The surface that this nanobody covered was formed by two helical stretches of the target and the loops beside them. One helix offered a leucine among basic side chains. The other offered an arginine, an alanine and a glutamine, and led into a loop with an exposed proline. The target was a pyridoxamine 5'-phosphate oxidase family protein from a Candidatus Bathyarchaeota archaeon.

Target sequence: MNSDRGLFDEAEEKLLLRCSLGRICTIDGGGYPHCVRVDYVYHKGTILVGSLVLRKWHSHLSANPKVAFEIDMYENAENGVFDFRGLMIKGRANLIEDTRQKKEAVALLRAQHPGAPFGTNPVIVGIFPMKRLRWGPWEKIHEP

Starting nanobody (VHH) sequence: EVQLVESGGGLVQAGGSLRLSCVASGITGGLDKMAWYRQPPGNERDWVATIKGGGIAYADSVKGRFTVSRDNAKNTLYLQMNSLEPEDTATYYCWDFRYVIWGQGTLVTVSS

This is the structural model for those sequences.
């Protein structure tokens, strides 16, 4: 898939791997943005989102697969710099229906979210990044 | 600098047990967000177990046989592996979610 061509640099990938919660923004039937907080996992250039049940925002994707996805920090780093880095991603998203791909996604999500309930038939969304924008003290945060 | 060092691997017969250790140095937040992975020969790394926040989860292939635990006084994460099978043969790695860092790995070989 095309999203794995190194859109993110090393620091951006580390942030995607470190965070567990993000916000997906879809376009609803009235043309309004619809933004919800989701559990996610980053894997090989894609963002996987799991839900216990089908939610309203999943239905938005069939009409308009364009999405935004956002993660951020809001805490002190070990070097004393206040870490307010953010990363906003624009891309396309779709439901993952293939049973094998869903099983693999669930395993990745369980690794990141050991307490999250995904049930026996979870709803899995793949987000495929195309563009990104960032802010905050990326050069001043030193990852150990 | 944060470093993770695994130990406790070795050769064991099927049905046996091993306890792996992952000693962390340079960590200021404790061992609250850690995982074990393994890489079978010639294969990709597979998730084994996670301890993160208030939750503990295991891959289906090891559930009931493996137990993750930690000793914060020693900055050490453990993986107790019981009822070992040849399919458990792999290099085992610990992973820190906060620092996004791997350990160097410890080899476990389970003979039939």
């Amino acid at each position: 898939m095309n999203s794995d061509r190194g859109l993110f640099d090393e620091a951006e990938e580390k942030l995607l791997l470190r965070c567990s919660l993000g916000r997906i923004c879809t376009i609803d039937g009235g043309g309004y943005p619809h933004c919800v907080r989701v559990d996610y996992v980053y894997h090989k250039g894609t963002i996987l989102v799991g839900s216990l049940v089908l939610r309203k925002w999943h239905s938005h994707l069939s009409a308009n697969p364009k999405v935004a996805f956002e993660i951020d920090m809001y805490e002190n780093a070990e070097n004393g710099v206040f870490d307010f880095r953010g990363l906003m991603i624009k891309g396309r998203a779709n439901l993952i229906e293939d049973t094998r791909q869903k099983k693999e996604a669930v395993a990745l999500l369980r690794a990141q979210h050991p307490g999250a309930p995904f049930g026996t038939n979870p709803v899995i969304v793949g987000i495929f990044p195309m563009k990104r924008l960032r802010w905050g003290p990326w050069e001043k945060i030193h990852e150990p | 600098e944060v470093q993770l060092v695994e130990s406790g691997g070795g050769l064991v017969q099927a049905g046996g047990s091993l306890r792996l250790s992952c000693v962390a140095s340079g960590i200021t937040g404790g061992l609250d967000k850690m995982a074990w992975y393994r890489q079978p020969p010639g294969n990709e790394r597979d998730w084994v177990a996670t301890i993160k926040g208030g939750g503990i989860a295991y891959a289906d292939s090891v559930k009931g046989r493996f137990t993750v635990s930690r000793d914060n006084a020693k900055n050490t994460l453990y993986l107790q592996m019981n009822s070992l099978e040849p399919e458990d043969t792999a290099t085992y790695y610990c992973w820190d979610f906060r620092y996004v860092i791997w350990g160097q790995g410890t080899l476990v070989t389970v003979s039939s």

Every structure and every change in binding described here was computed, and none was measured. Residues are numbered sequentially along each chain, without an antibody numbering scheme.

In the starting model, the binder's CDR2 loop lay against target Ala111 and Pro114, while CDR3 reached target Lys14, Leu17, Arg18, Glu78, Gln112 and Pro144. The framework also took part: binder Trp47 rested on target Arg110 and Ala111, and binder Glu44 and Asp60 formed salt bridges with target Lys44 and Arg110, respectively. Each step made one or two swaps in the incumbent, the best binder design up to that point.

## Step 1: Positions 50 and 57

Swapping threonine 50 to phenylalanine and alanine 57 to methionine was predicted to impair binding severely, and the starting design remained the incumbent. In CDR2, Thr50 had donated a hydrogen bond to the backbone of target Ala111 and lain against Ala111 and Pro114. Binder Ala57 had touched the same proline.

The variant could not be placed reliably on the target. Phenylalanine has no hydroxyl for that bond, and both new side chains are bulkier, so lost bonding and crowding were plausible causes. Neither swap could be blamed individually.

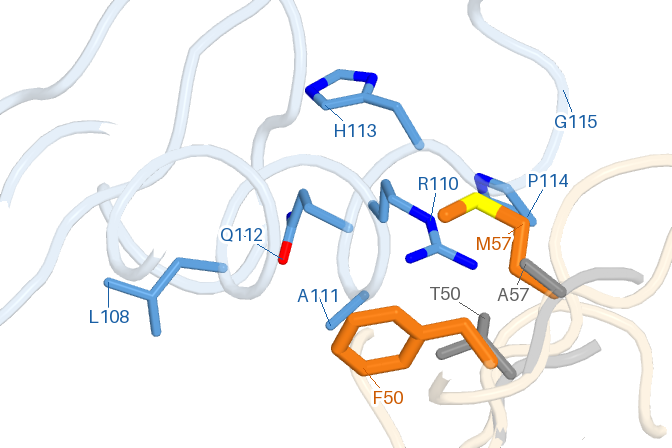
Threonine 50 to phenylalanine and alanine 57 to methionine are laid onto the earlier pose, with old side chains in gray, new ones in orange and target residues, including Ala111 and Pro114, in blue. These views use one predicted model apiece and draw its polar contacts as dashes; the discussion ignores those that don't recur across predictions.

## Step 2: Position 52

Lysine 52 to glutamate was predicted to impair binding greatly and was dropped. Lys52, in CDR2, had only grazed target Pro114, yet the variant had no dependable bound arrangement. Reversing a charge can act beyond the range of direct contact, but that faint touch did not explain so large an effect.

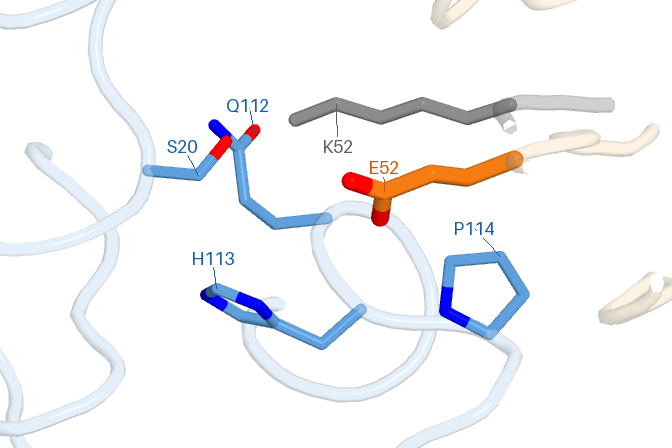
Lysine 52 to glutamate is shown with target Ser20, Gln112, His113 and Pro114.

## Step 3: Position 56

The swap of isoleucine 56 to threonine was predicted to improve binding, and this variant became the incumbent. Both side chains merely brushed target Pro114 from CDR2, so the contacts offered no explanation. Threonine keeps the branched shape of isoleucine while being smaller and more polar, which may have suited a position so little covered by the target.

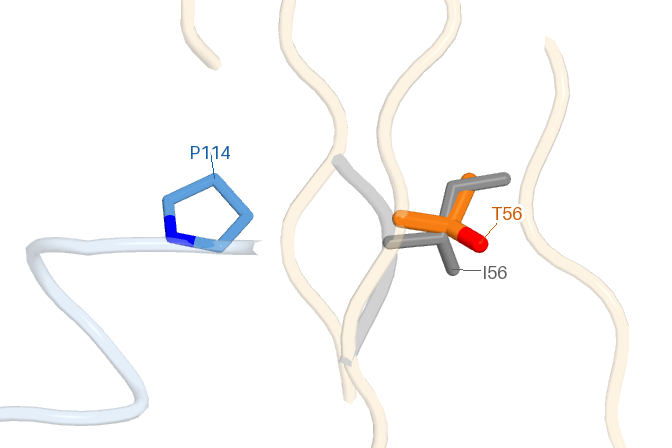
Isoleucine 56 to threonine is shown beside target Pro114.

## Step 4: Positions 99 and 100

Two CDR3 swaps, tyrosine 99 to leucine and valine 100 to leucine, were together predicted to impair binding, and neither was kept. Tyr99 had lain against target Glu78 and hydrogen-bonded to it, whereas Leu99 touched target Pro144 instead. Val100 had fitted against target Lys14, Leu17 and Arg18, and Leu100 retained only the first two.

A tyrosine hydroxyl can donate a hydrogen bond to a carboxylate, which a leucine side chain cannot do. That loss, the altered fit against the helix, or both could have been responsible.

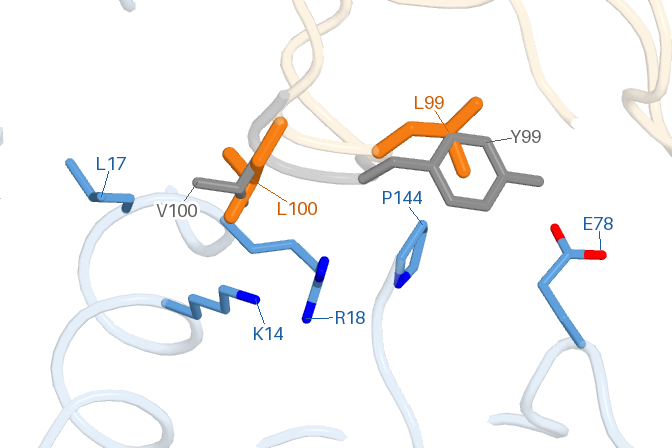
Tyrosine 99 to leucine and valine 100 to leucine appear with target Lys14, Leu17, Arg18, Glu78 and Pro144.

## Step 5: Position 50

Changing threonine 50 to methionine was predicted to impair binding sharply, so the incumbent stood. Thr50 had bonded to the backbone of target Ala111 while resting against Pro114, and with methionine no trustworthy complex emerged. Unlike step 1, this swap isolated position 50. A short side chain with a hydroxyl probably suited the close approach to the target backbone better than a long, nonpolar one.

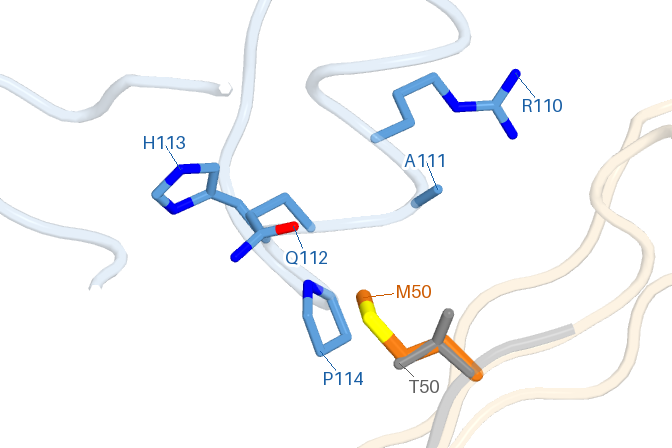
Threonine 50 to methionine is laid onto the earlier pose beside target Arg110 through Pro114.

## Step 6: Position 55

Glycine 55 to alanine was predicted to improve binding and joined Thr56 in the incumbent. The glycine in CDR2 had scarcely reached target Pro114, whereas the alanine settled against it. A proline ring presents a small nonpolar surface, and the added methyl group probably helped by covering it. Alanine also restricts the backbone more than glycine does, which may have steadied the loop.

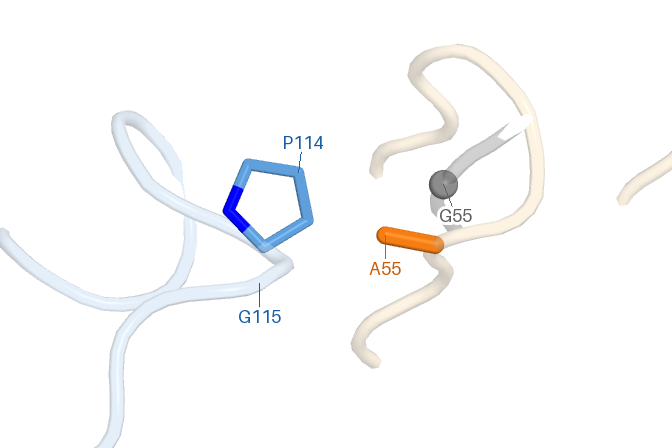
Glycine 55 to alanine appears next to target Pro114 and Gly115.

## Step 7: Position 32

With aspartate 32 to lysine, predicted binding was essentially unchanged, and the swap was not carried forward. Neither side chain at this CDR1 position made lasting contact with the target, which may be why even a reversal of charge was tolerated.

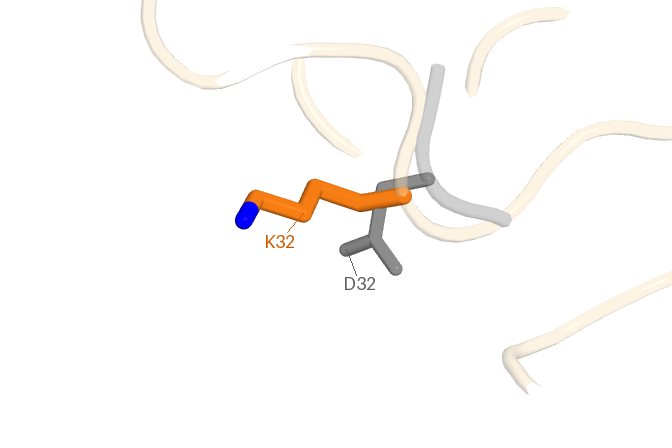
Aspartate 32 to lysine is shown with no target residue near enough to be drawn.

## Step 8: Position 52 again

Lysine 52 to glutamate, now made in the design carrying Ala55 and Thr56, was again predicted to impair binding greatly. The incumbent kept its lysine. This time the complex could be modelled, and Glu52 skimmed target Pro114 just as Lys52 had. The penalty had thus appeared in two backgrounds, although the direct contacts still did not account for it.

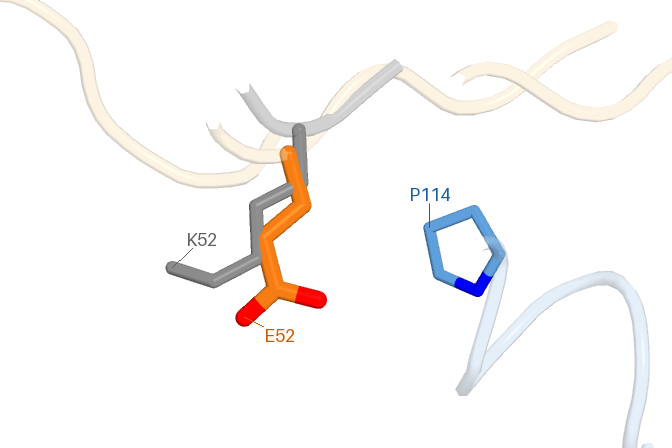
Lysine 52 to glutamate is shown near target Pro114.

## Step 9: Position 97

The swap of phenylalanine 97 to leucine was predicted to impair binding severely and was discarded. From CDR3, Phe97 had pressed against target Gln112, and the leucine variant found no convincing position on the target. Both residues are hydrophobic, so that property alone seemed insufficient. A broad, flat ring may have covered the glutamine in a way that a smaller, branched side chain could not.

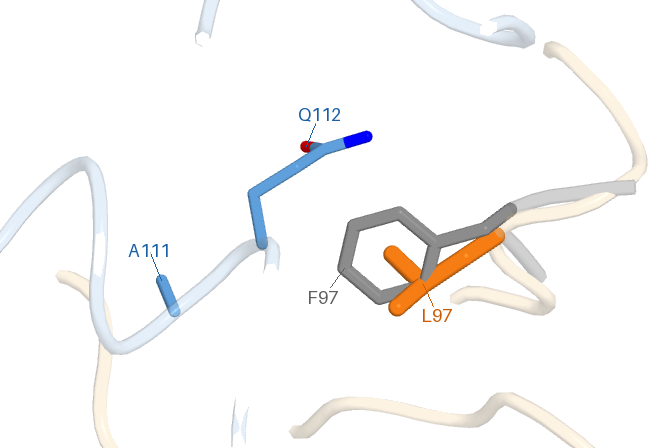
Phenylalanine 97 to leucine is laid onto the earlier pose with target Ala111 and Gln112.

## Step 10: Positions 33 and 99

Together, lysine 33 to glutamate and tyrosine 99 to valine were predicted to impair binding heavily, leaving the incumbent in place. Lys33, in CDR1, had hydrogen-bonded to target Ser20 and to the backbone of target Gln112. Binder Tyr99 had bonded to and leaned on target Glu78.

The variant's placement was too uncertain for new contacts to be read. Both swaps removed side chains that donate hydrogen bonds, and one also reversed a charge, but their contributions could not be separated.

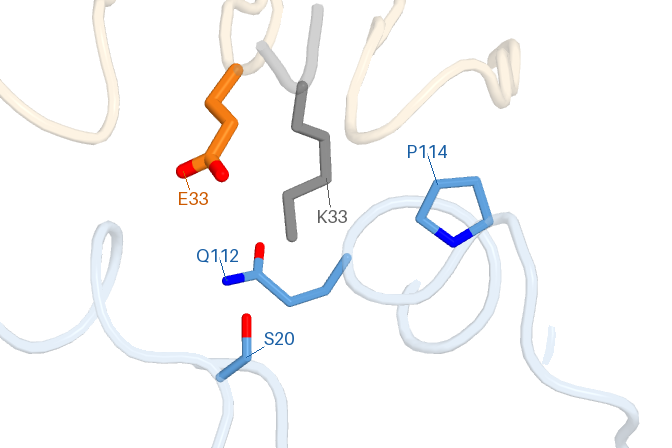
Lysine 33 to glutamate is shown with target Ser20, Gln112 and Pro114.

## Step 11: Position 55

Alanine 55 to histidine left predicted binding about where it was, so alanine stayed. His55 kept the contact with target Pro114 and extended it to Gly115. The position evidently had room for a ring, but touching more of the target brought no advantage. Reaching the proline, as both alanine and histidine did, may have been all that mattered here.

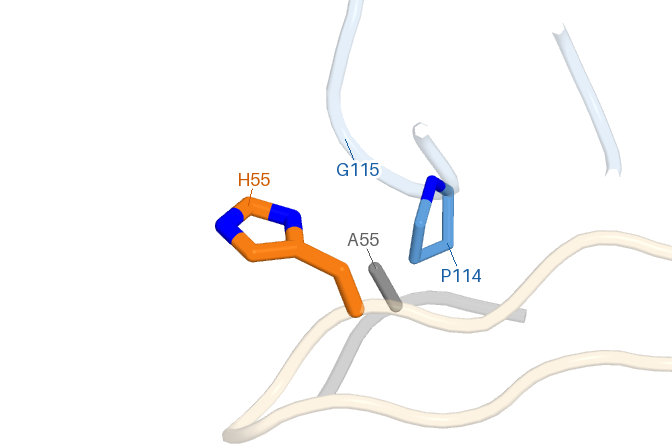
Alanine 55 to histidine appears beside target Pro114 and Gly115.

## Step 12: Position 52

Changing lysine 52 to threonine was predicted to impair binding drastically, and the swap was set aside. The lysine had made only glancing contact with target Pro114, and the variant gave no reliable complex. Because threonine is neutral, an added negative charge could not be the whole explanation at this position. Losing the lysine's positive charge or its length would fit both replacements, though the contacts revealed no mechanism.

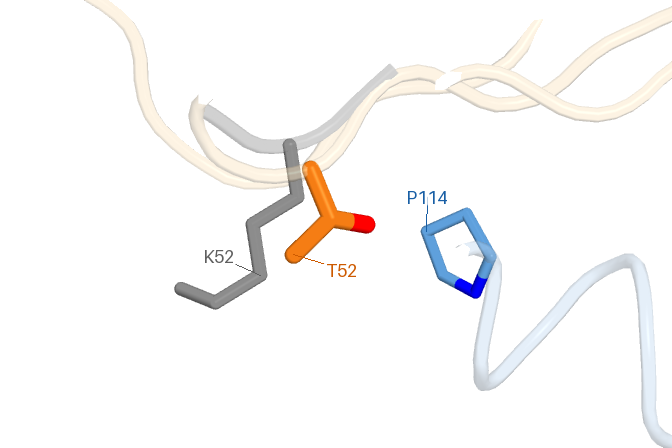
Lysine 52 to threonine is laid onto the earlier pose near target Pro114.

## Step 13: Positions 97 and 99

The pairing of phenylalanine 97 to leucine with tyrosine 99 to arginine was predicted to impair binding greatly and was not adopted. The two rings had engaged target Gln112 and Glu78, respectively, and where their replacements sat could not be established. Arginine can in principle pair with glutamate, but it did not rescue a design carrying Leu97, which had been very costly alone in step 9.

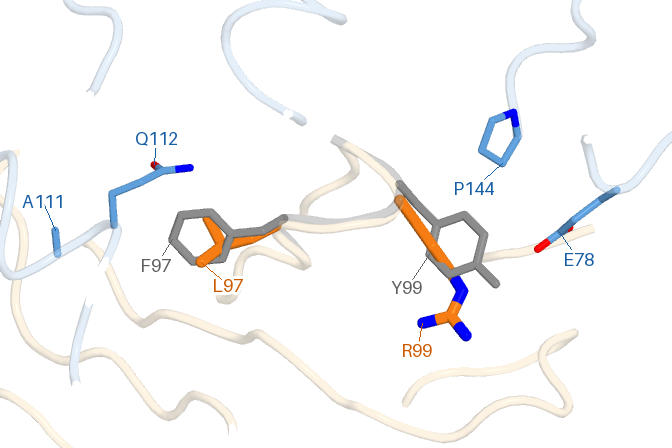
Phenylalanine 97 to leucine and tyrosine 99 to arginine are laid onto the earlier pose with target Glu78, Ala111, Gln112 and Pro144.

## Step 14: Positions 34 and 54

Methionine 34 to isoleucine and glycine 54 to serine were jointly predicted to improve binding, and both entered the incumbent. Neither position 34 in CDR1 nor position 54 in CDR2 touched the target consistently, before or after. Elsewhere, binder Thr50 lost its packing against target Ala111 but kept the hydrogen bond.

The contacts therefore did not explain the gain. The swaps may have adjusted the shape or flexibility of the loops, and neither could be credited alone.

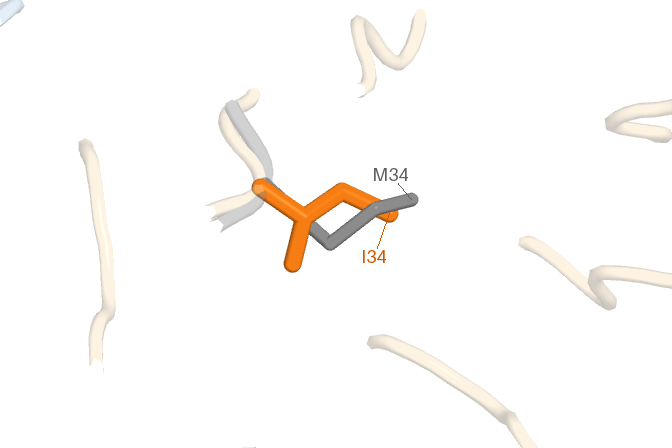
Methionine 34 to isoleucine is shown with no target residue close enough to appear.

## Step 15: Position 33

Swapping lysine 33 to phenylalanine was predicted to impair binding severely, so the lysine was retained. Phe33 lay against target Gln112 but could not reproduce the hydrogen bonds to that residue's backbone and to target Ser20. New contacts appeared elsewhere, with binder Val2 and Tyr99 meeting target Pro144 and binder Lys52 meeting target Pro114. The extra packing apparently could not make up for a well-placed amino group.

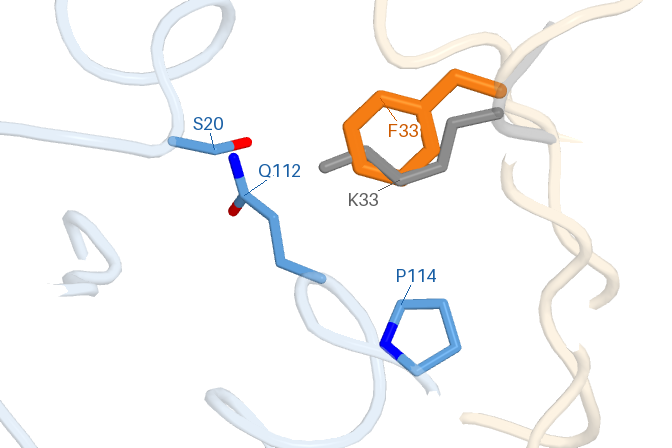
Lysine 33 to phenylalanine appears with target Ser20, Gln112 and Pro114.

## Step 16: Positions 50 and 97

In combination, threonine 50 to alanine and phenylalanine 97 to leucine were predicted to impair binding sharply, and the incumbent held. The swaps removed the hydroxyl that had bonded to target Ala111 and the ring that had rested on target Gln112, and no credible bound model resulted. Since Leu97 alone had carried a large penalty, this step said little about alanine at position 50.

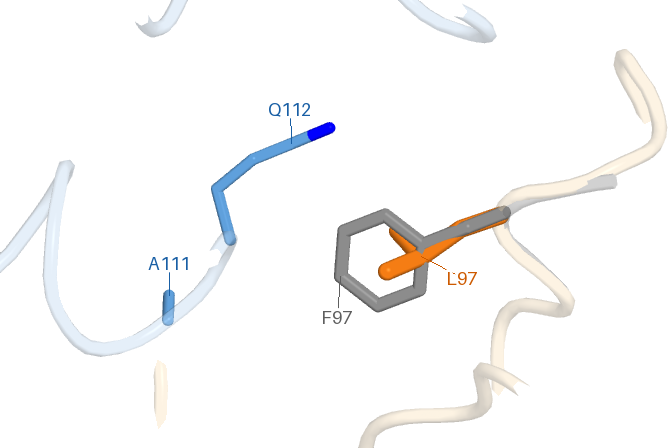
Phenylalanine 97 to leucine is laid onto the earlier pose beside target Ala111 and Gln112.

## The resulting design and what the target favored

The best design overall came from step 14 and differed from the start by Ile34, Ser54, Ala55 and Thr56. It was predicted to bind far better than the starting nanobody, and its interface was modelled with moderate confidence.

Final sequence: EVQLVESGGGLVQAGGSLRLSCVASGITGGLDKIAWYRQPPGNERDWVATIKGSATAYADSVKGRFTVSRDNAKNTLYLQMNSLEPEDTATYYCWDFRYVIWGQGTLVTVSS

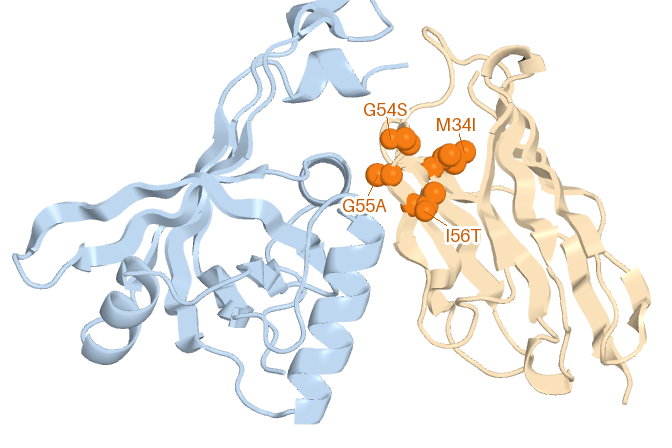
The whole final complex is shown with the target in pale blue, the binder in pale orange and the side chains that differ from the start as orange spheres.

The predictions favored a binder that met the target's Ala111 to Pro114 stretch with specific chemistry. Binder position 33 called for lysine, bonding to target Ser20 and the Gln112 backbone. Position 50 called for the short, hydroxyl-bearing threonine against the target's Ala111 backbone, and position 97 for an aromatic ring on target Gln112. At binder position 55, a side chain as small as alanine was enough to reach target Pro114. Lysine at 52, threonine at 56 and the pairing of Ile34 with Ser54 were also favored, for reasons the contacts left open.

On the neighboring surface, the models favored keeping binder Tyr99 as a hydrogen-bond donor to target Glu78 and the compact Val100 against target Lys14, Leu17 and Arg18, although neither was swapped alone. The framework contacts of binder Glu44, Trp47 and Asp60 persisted but went untested. The predictions argued against bulky nonpolar side chains at binder position 50, leucine at 97, leucines at 99 and 100 together, and giving up the lysine at either 33 or 52.